# An antibody Fv against a helical surface of a DUF910 family protein

The starting design was an antibody Fv set against a largely helical patch of a DUF910 family protein.

Target sequence: MKNFYDVQQLLKRFGHFLYMGDRMLDMEMMETEIKELYLSGLITKEEMHEALLVIRNEMVQEKKKRMKSRGLK

Starting Fv: VH: QVQLVQSGAEVKKPGASVKVSCKASGYTVTVSNTHWVRQAPGQGLEWMGRIRKYNSEPKYAPRLQDRVTMTRDTSTSTVYMELSSLRSEDTAVYYCARVQLEGGVITFYWGQGTTVTVSS VL: DVVMTQSPLSLPVTLGQPASISCKSSQSPPSLRGAGSPNWFQQRPGQSPRRLIYEVSNRDSGVPDRFSGSGSGTDFTLKISRVEAEDVGVYYCMQLYQARFTFGQGTRLEIK

Every structure and binding outcome described here was computed, and none was measured experimentally. Binder residues carry H: or L: for the heavy or light chain and are numbered sequentially along each chain; target residues have no prefix.

CDR-H3 supplied a hydrophobic center, with H:V99, H:L101 and H:I106 gathered around target Y38 and L39. Beside it, H:V31 lay against T32, K35 and E36, and H:R52 formed salt bridges with E33 and E36. H:R50 hydrogen-bonded to S40, as did the backbones of L:Q98 and L:A99. L:A35 rested on Y38, while L:E55 hydrogen-bonded to that tyrosine and paired with K45.

Each trial was built on and compared with the best design so far, called the reference.

## Trial 1: H:N33->F/H:Y54->R/H:G104->Y

The calculation favored these substitutions, and all three entered the reference. H:F33 packed against E36 and L39, which asparagine had only grazed. H:R54 traded the tyrosine's contact with T32 for a salt bridge to E36, and H:Y104 reached M48 and L52 and hydrogen-bonded to R56. Together these gains apparently outweighed losing the links from H:R50 to S40 and from H:R52 to E33.

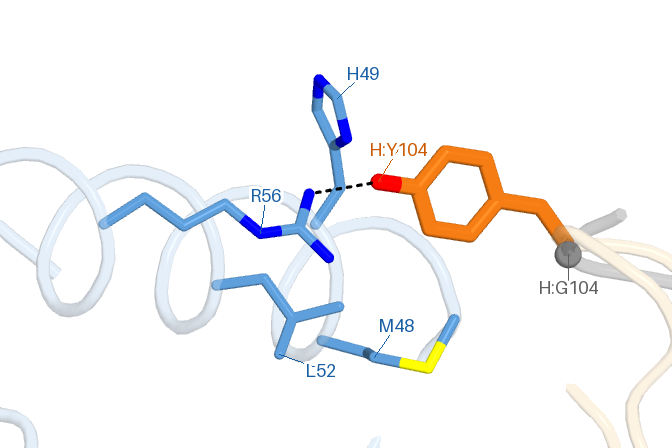
H:G104->Y, with the old residue in gray, the new side chain in orange and target M48, H49, L52 and R56 in blue. These views use one predicted model apiece and draw its polar contacts as dashes; the description keeps to bonds found in a majority of the models.

## Trial 2: H:V31->T/L:E55->L

This pair was expected to reduce affinity and was set aside. Threonine, similar to valine in shape, kept the contacts with K35, E36 and L39. Leucine could not replace the hydrogen bond from L:E55 to Y38 and made no lasting contact, while H:Y104 shifted from R56 toward Y38 and K45. The missing glutamate was a plausible cause, though it was not isolated.

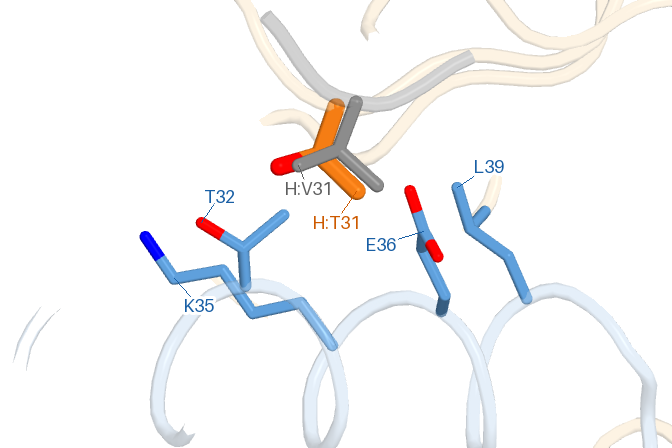
H:V31->T beside target T32, K35, E36 and L39.

## Trial 3: H:S32->Y/L:E55->Y

With two new tyrosines, the Fv was less likely to bind, by the model. L:Y55 preserved the hydrogen bond to Y38 and added packing, while H:Y32 remained at the fringe of L39. Elsewhere, H:R54 lost its salt bridge to E36 and H:Y104 its bond to R56, which may have outweighed the local gain.

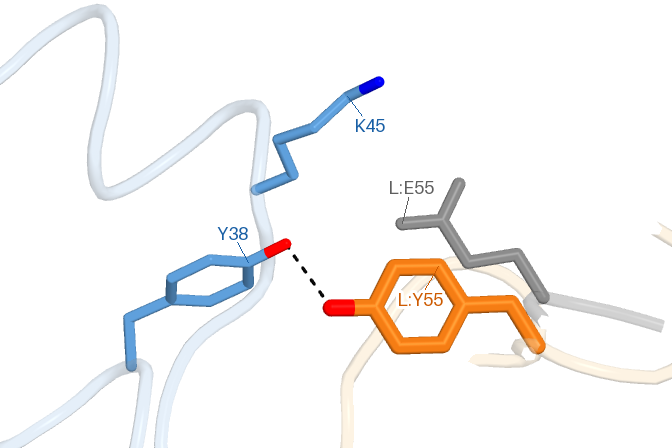
L:E55->Y with target Y38 and K45.

## Trial 4: H:V31->I/H:R52->K/L:R33->N

Predicted affinity was essentially unchanged, so the reference stood. H:I31 gained T32 and gave up L39, and L:N33 only brushed the target. H:K52 retained the salt bridge to E36, suggesting that positive charge mattered more there than the particular shape of arginine.

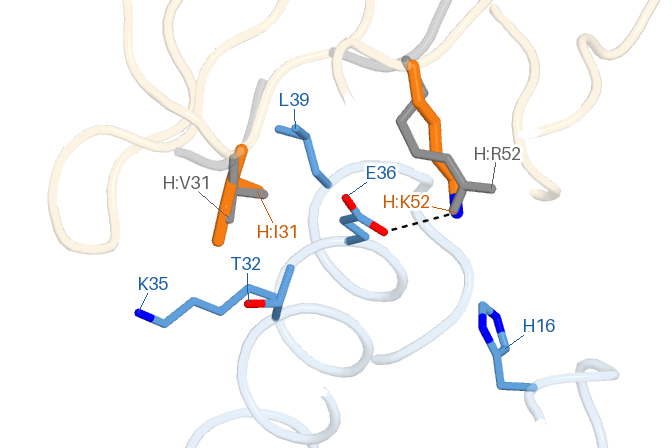
H:V31->I/H:R52->K near target T32, K35, E36 and L39.

## Trial 5: H:V31->Y/L:S31->E/L:G34->F

The calculation was indifferent to this set, which was not kept. H:Y31 added T32 to the valine's contacts, so the site appeared to have room for a ring. L:E31 lost the serine's faint contact with T44, and L:F34 stayed as marginal to that residue as glycine had been.

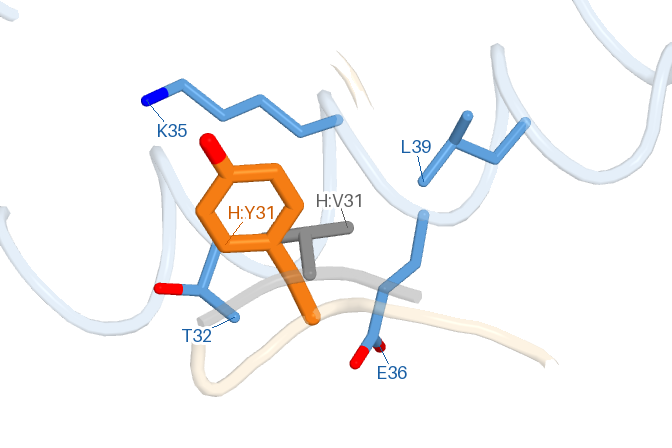
H:V31->Y against target T32, K35, E36 and L39.

## Trial 6: H:I106->W/L:P30->Y/L:A35->M

These larger side chains were predicted to destabilize the complex. H:W106 still lay on Y38 and L39, but L:M35 gave up the alanine's packing on Y38, and both H:L101 and H:Y104 lost M48. L:Y30, like the proline, made no steady contact. Added bulk around Y38 may have disturbed a close fit.

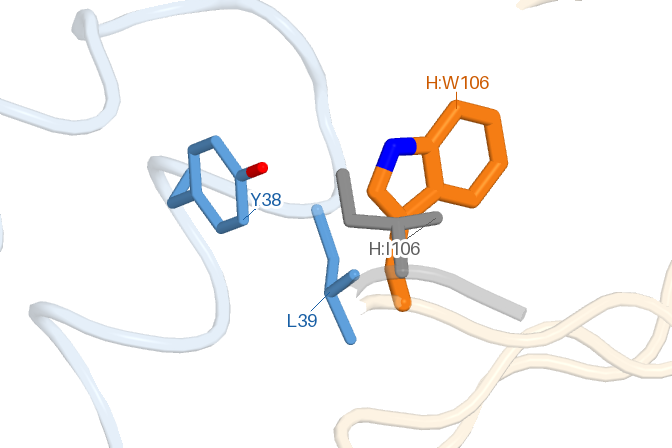
H:I106->W beside target Y38 and L39.

## Trial 7: H:R52->H/H:L101->Y/H:I106->Y

The calculation strongly disfavored this combination. No reliable placement on the target emerged, so the new contacts were unknown. In the reference, H:R52 paired with E36, and H:L101 and H:I106 shared Y38 and L39. A mostly neutral histidine would weaken the ion pair, and two tyrosines might crowd the center.

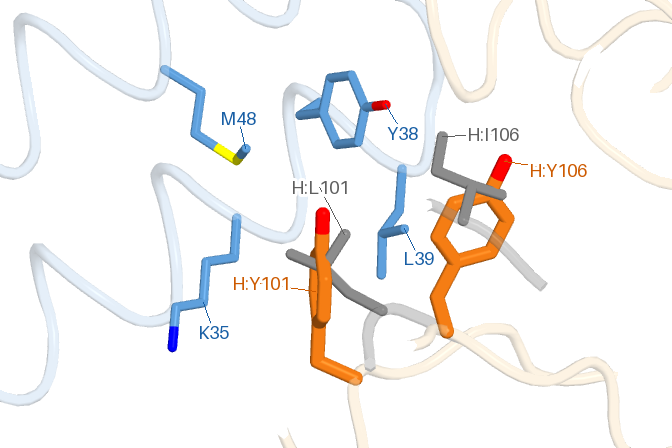
H:L101->Y/H:I106->Y with target K35, Y38, L39 and M48.

## Trial 8: H:S32->F/L:R33->D

By the model, this variant was about as likely to bind as the reference, which was retained. H:F32 merely skimmed L39, as serine had, and L:D33 came only loosely near Y38 and K45. Neither position was engaged in this reference, which may explain why such different chemistry was tolerated.

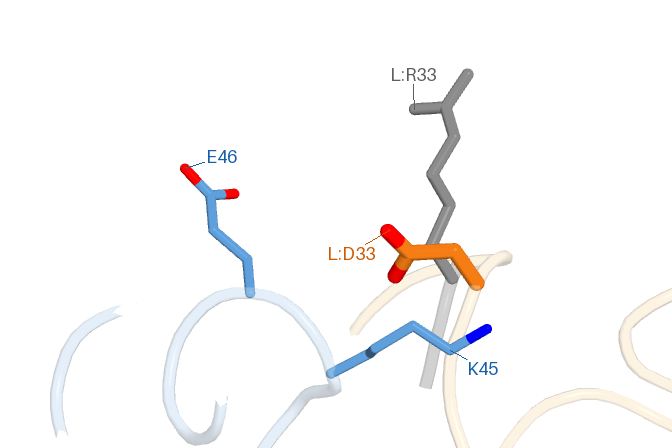
L:R33->D near target K45 and E46.

## Trial 9: H:F33->M/L:P30->R/L:Y97->R

Lower affinity was expected from these substitutions. H:M33 kept the packing on E36 and L39, and L:R97 stayed peripheral. Unlike the proline, L:R30 engaged the target, touching T44, hydrogen-bonding to the L42 backbone and pairing with E47, although L:Q98 lost L42. The contacts did not readily explain the result.

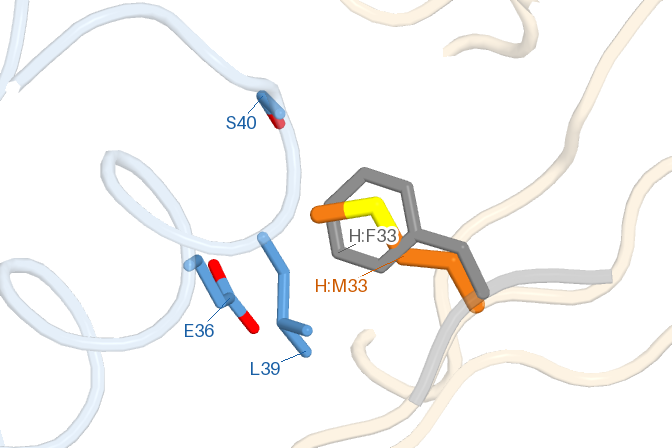
H:F33->M with target E36, L39 and S40.

## Trial 10: H:V31->I/H:V105->I

The two isoleucines were predicted to stabilize the complex and were carried forward. H:I31 again reached T32 in place of L39, whereas H:I105, like the valine, had no persistent target contact. Because H:V31->I had also been part of the neutral trial 4, the gain could have come from its packing, from an indirect effect of H:I105 on the loop, or from both.

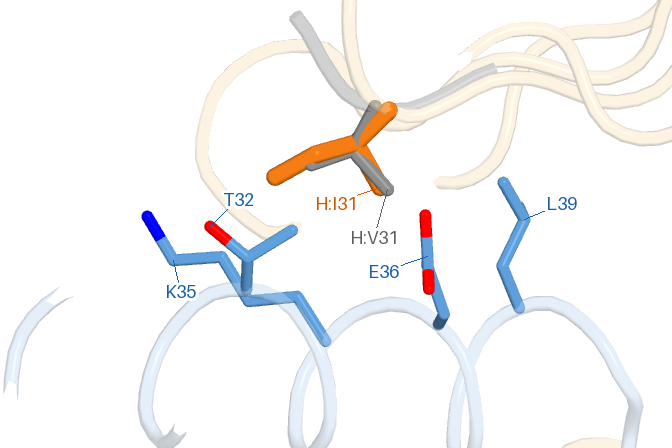
H:V31->I beside target T32, K35, E36 and L39.

## Trial 11: H:S32->V/H:Q100->I/H:Y104->S

This variant was far less likely to bind, by the model. H:S104 exchanged the tyrosine's contacts with M48 and R56 for K45, H49 and a backbone hydrogen bond to Y38. H:V32 and H:I100 made little or no contact, and H:R54 lost packing on E36. These changes hardly accounted for so large a decline; altered loop conformations were one possibility.

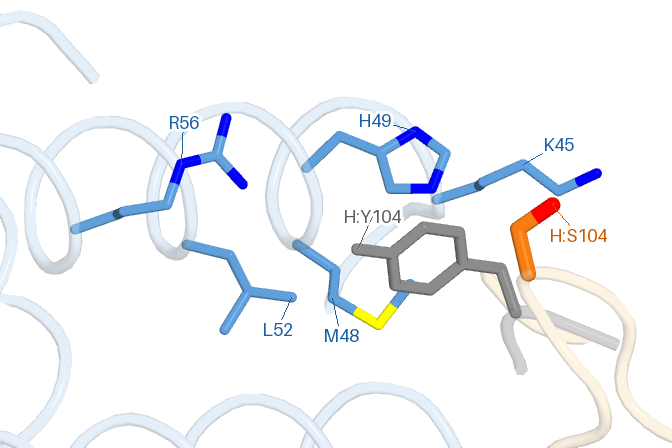
H:Y104->S among target K45, M48, H49 and R56.

## Trial 12: H:F33->P/L:L32->Y

A large loss of affinity was predicted for this pair. H:P33 held L39 but not E36, and H:R54 lost both its packing and its salt bridge there. L:Y32 was peripheral, as leucine had been. Removing the aromatic ring and constraining the backbone probably disrupted the arrangement around E36.

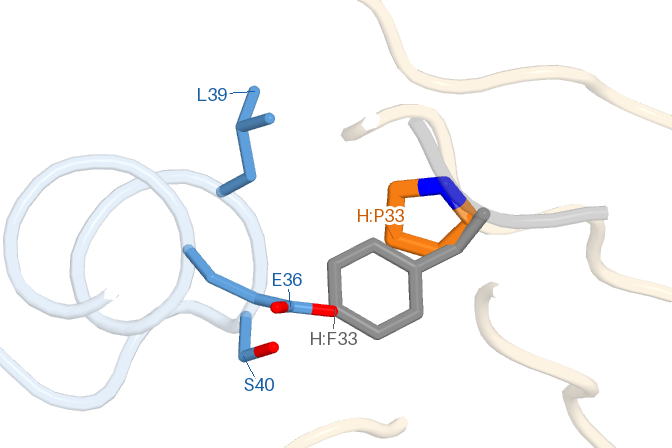
H:F33->P near target E36, L39 and S40.

## Trial 13: H:L101->W/H:I106->L/L:Q98->Y

These substitutions were predicted to destabilize the complex severely, and the variant could not be positioned with confidence. The original residues had covered K35, Y38, L39 and L42. As in trial 7, an aromatic replacement for H:L101 may have been too bulky, although neither trial tested it alone.

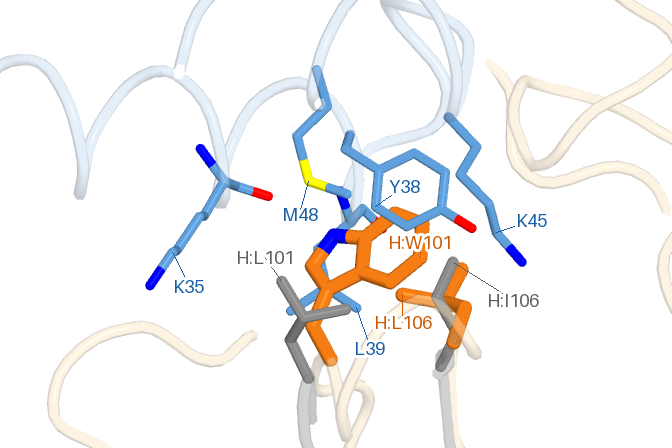
H:L101->W/H:I106->L laid onto the reference pose, with target K35, Y38, L39, K45 and M48.

## Trial 14: H:Y104->D/L:L32->S

This pair was expected to enhance affinity and became part of the reference. H:D104 left M48 and R56 to form a salt bridge with K45, a hydrogen bond to H49 and backbone hydrogen bonds to Y38 and K45. L:S32 had no steady contact. H:S104 had reached the same area in trial 11 without a charge, so the carboxylate plausibly helped, though the accompanying substitutions differed.

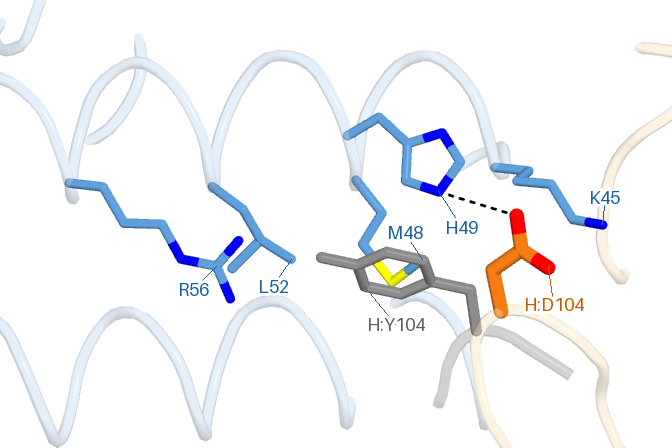
H:Y104->D among target K45, M48, H49 and R56.

## Trial 15: H:D104->Y/L:R33->D/L:G34->S

The calculation disfavored this set. H:Y104 returned to M48, L52 and R56 at the expense of the K45 salt bridge, and L:S34 remained marginal. L:R33 had by now paired with E46, an interaction that aspartate could not sustain; it lay on T44 instead. The charge reversal tolerated in trial 8 may therefore have carried a cost here.

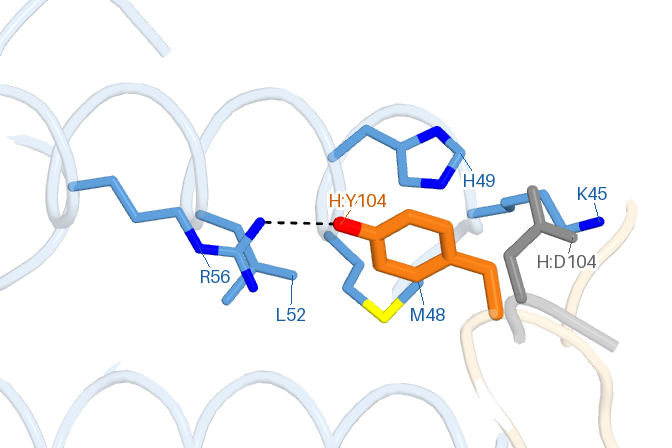
H:D104->Y with target K45, M48, H49, L52 and R56.

## Trial 16: H:F33->Y/H:D104->Y

By the model, these two tyrosines made binding much less likely. H:Y104 again lacked the salt bridge to K45. H:Y33 gained a hydrogen bond to S40 but lost packing on E36, as did H:R52 and H:R54. The steeper decline than in trial 15 suggested that one added hydroxyl could unsettle the group around E36.

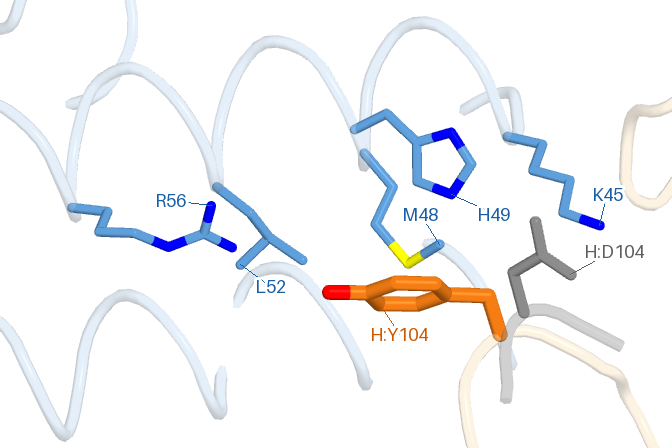
H:D104->Y beside target K45, M48, H49 and L52.

## Trial 17: H:R52->P/L:L96->V

The predicted effect was a less stable complex. L:V96 still packed against S40, but H:P52 lost the arginine's contact and salt bridge with E36. H:D104 also lost its ion pair with K45, making weaker charge pairing a likely explanation.

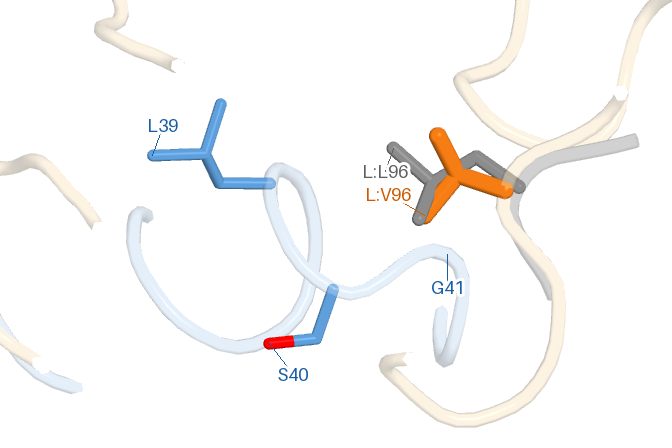
L:L96->V near target L39, S40 and G41.

## Trial 18: H:I31->V/L:E55->D

Trimming one carbon from each side chain was expected to reduce affinity. H:V31 touched E36 in place of T32, and L:D55 no longer formed the salt bridge to K45. H:D104 lost its bonds to that lysine too, and L:A35 came off Y38. Aspartate seemed to offer the charge without the necessary reach.

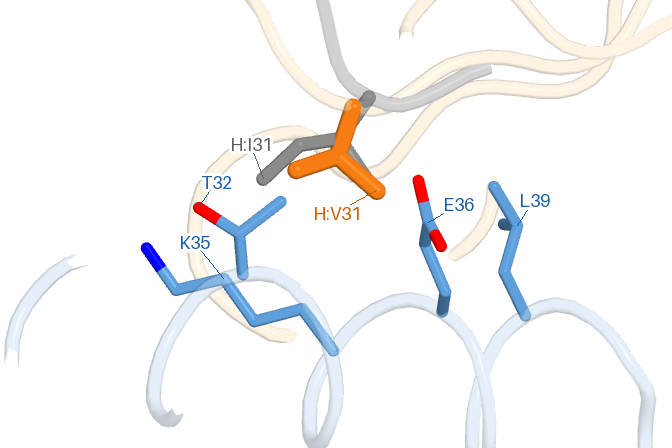
H:I31->V against target T32, K35, E36 and L39.

## The resulting design and the target's preferences

The best design was the reference established in trial 14, carrying H:V31->I/H:N33->F/H:Y54->R/H:G104->D/H:V105->I/L:L32->S. The calculation strongly favored it over the start, with moderate confidence in the predicted interface.

Final Fv: VH: QVQLVQSGAEVKKPGASVKVSCKASGYTVTISFTHWVRQAPGQGLEWMGRIRKRNSEPKYAPRLQDRVTMTRDTSTSTVYMELSSLRSEDTAVYYCARVQLEGDIITFYWGQGTTVTVSS VL: DVVMTQSPLSLPVTLGQPASISCKSSQSPPSSRGAGSPNWFQQRPGQSPRRLIYEVSNRDSGVPDRFSGSGSGTDFTLKISRVEAEDVGVYYCMQLYQARFTFGQGTRLEIK

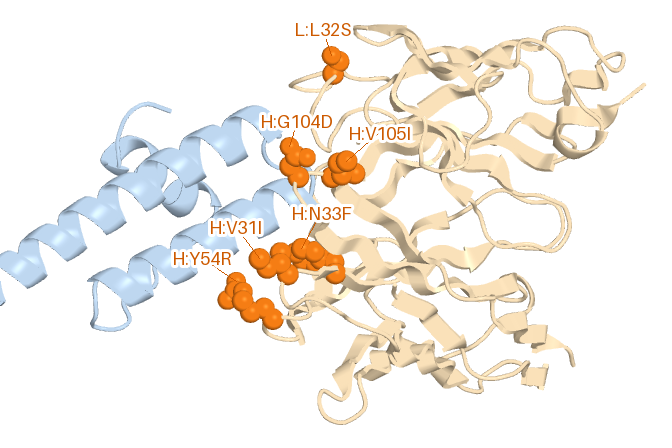
The whole final complex, with the target in pale blue, the binder in pale orange and side chains that differ from the start as orange spheres.

The predictions favored a compact aliphatic center on Y38 and L39, supplied by H:V99, H:L101, H:I106 and L:A35, with complementary charges on either side. At E36, they favored phenylalanine at H:33 and positive side chains at H:52 and H:54, beside the more tolerant H:31, where isoleucine covered T32 and K35. At K45, they favored aspartate at H:104 and glutamate at L:55. L:R33 paired with E46, while L:L96 and the backbone of L:A99 held S40.

Since substitutions were always tested in groups, the preferences at single positions remained inferences. On that basis, the predictions argued against aromatic bulk at H:101 and H:106, against methionine, proline or tyrosine at H:33, and against removing the charge at H:52 or replacing the glutamate at L:55. They favored keeping the center snug and both E36 and K45 paired over adding contacts at the rim.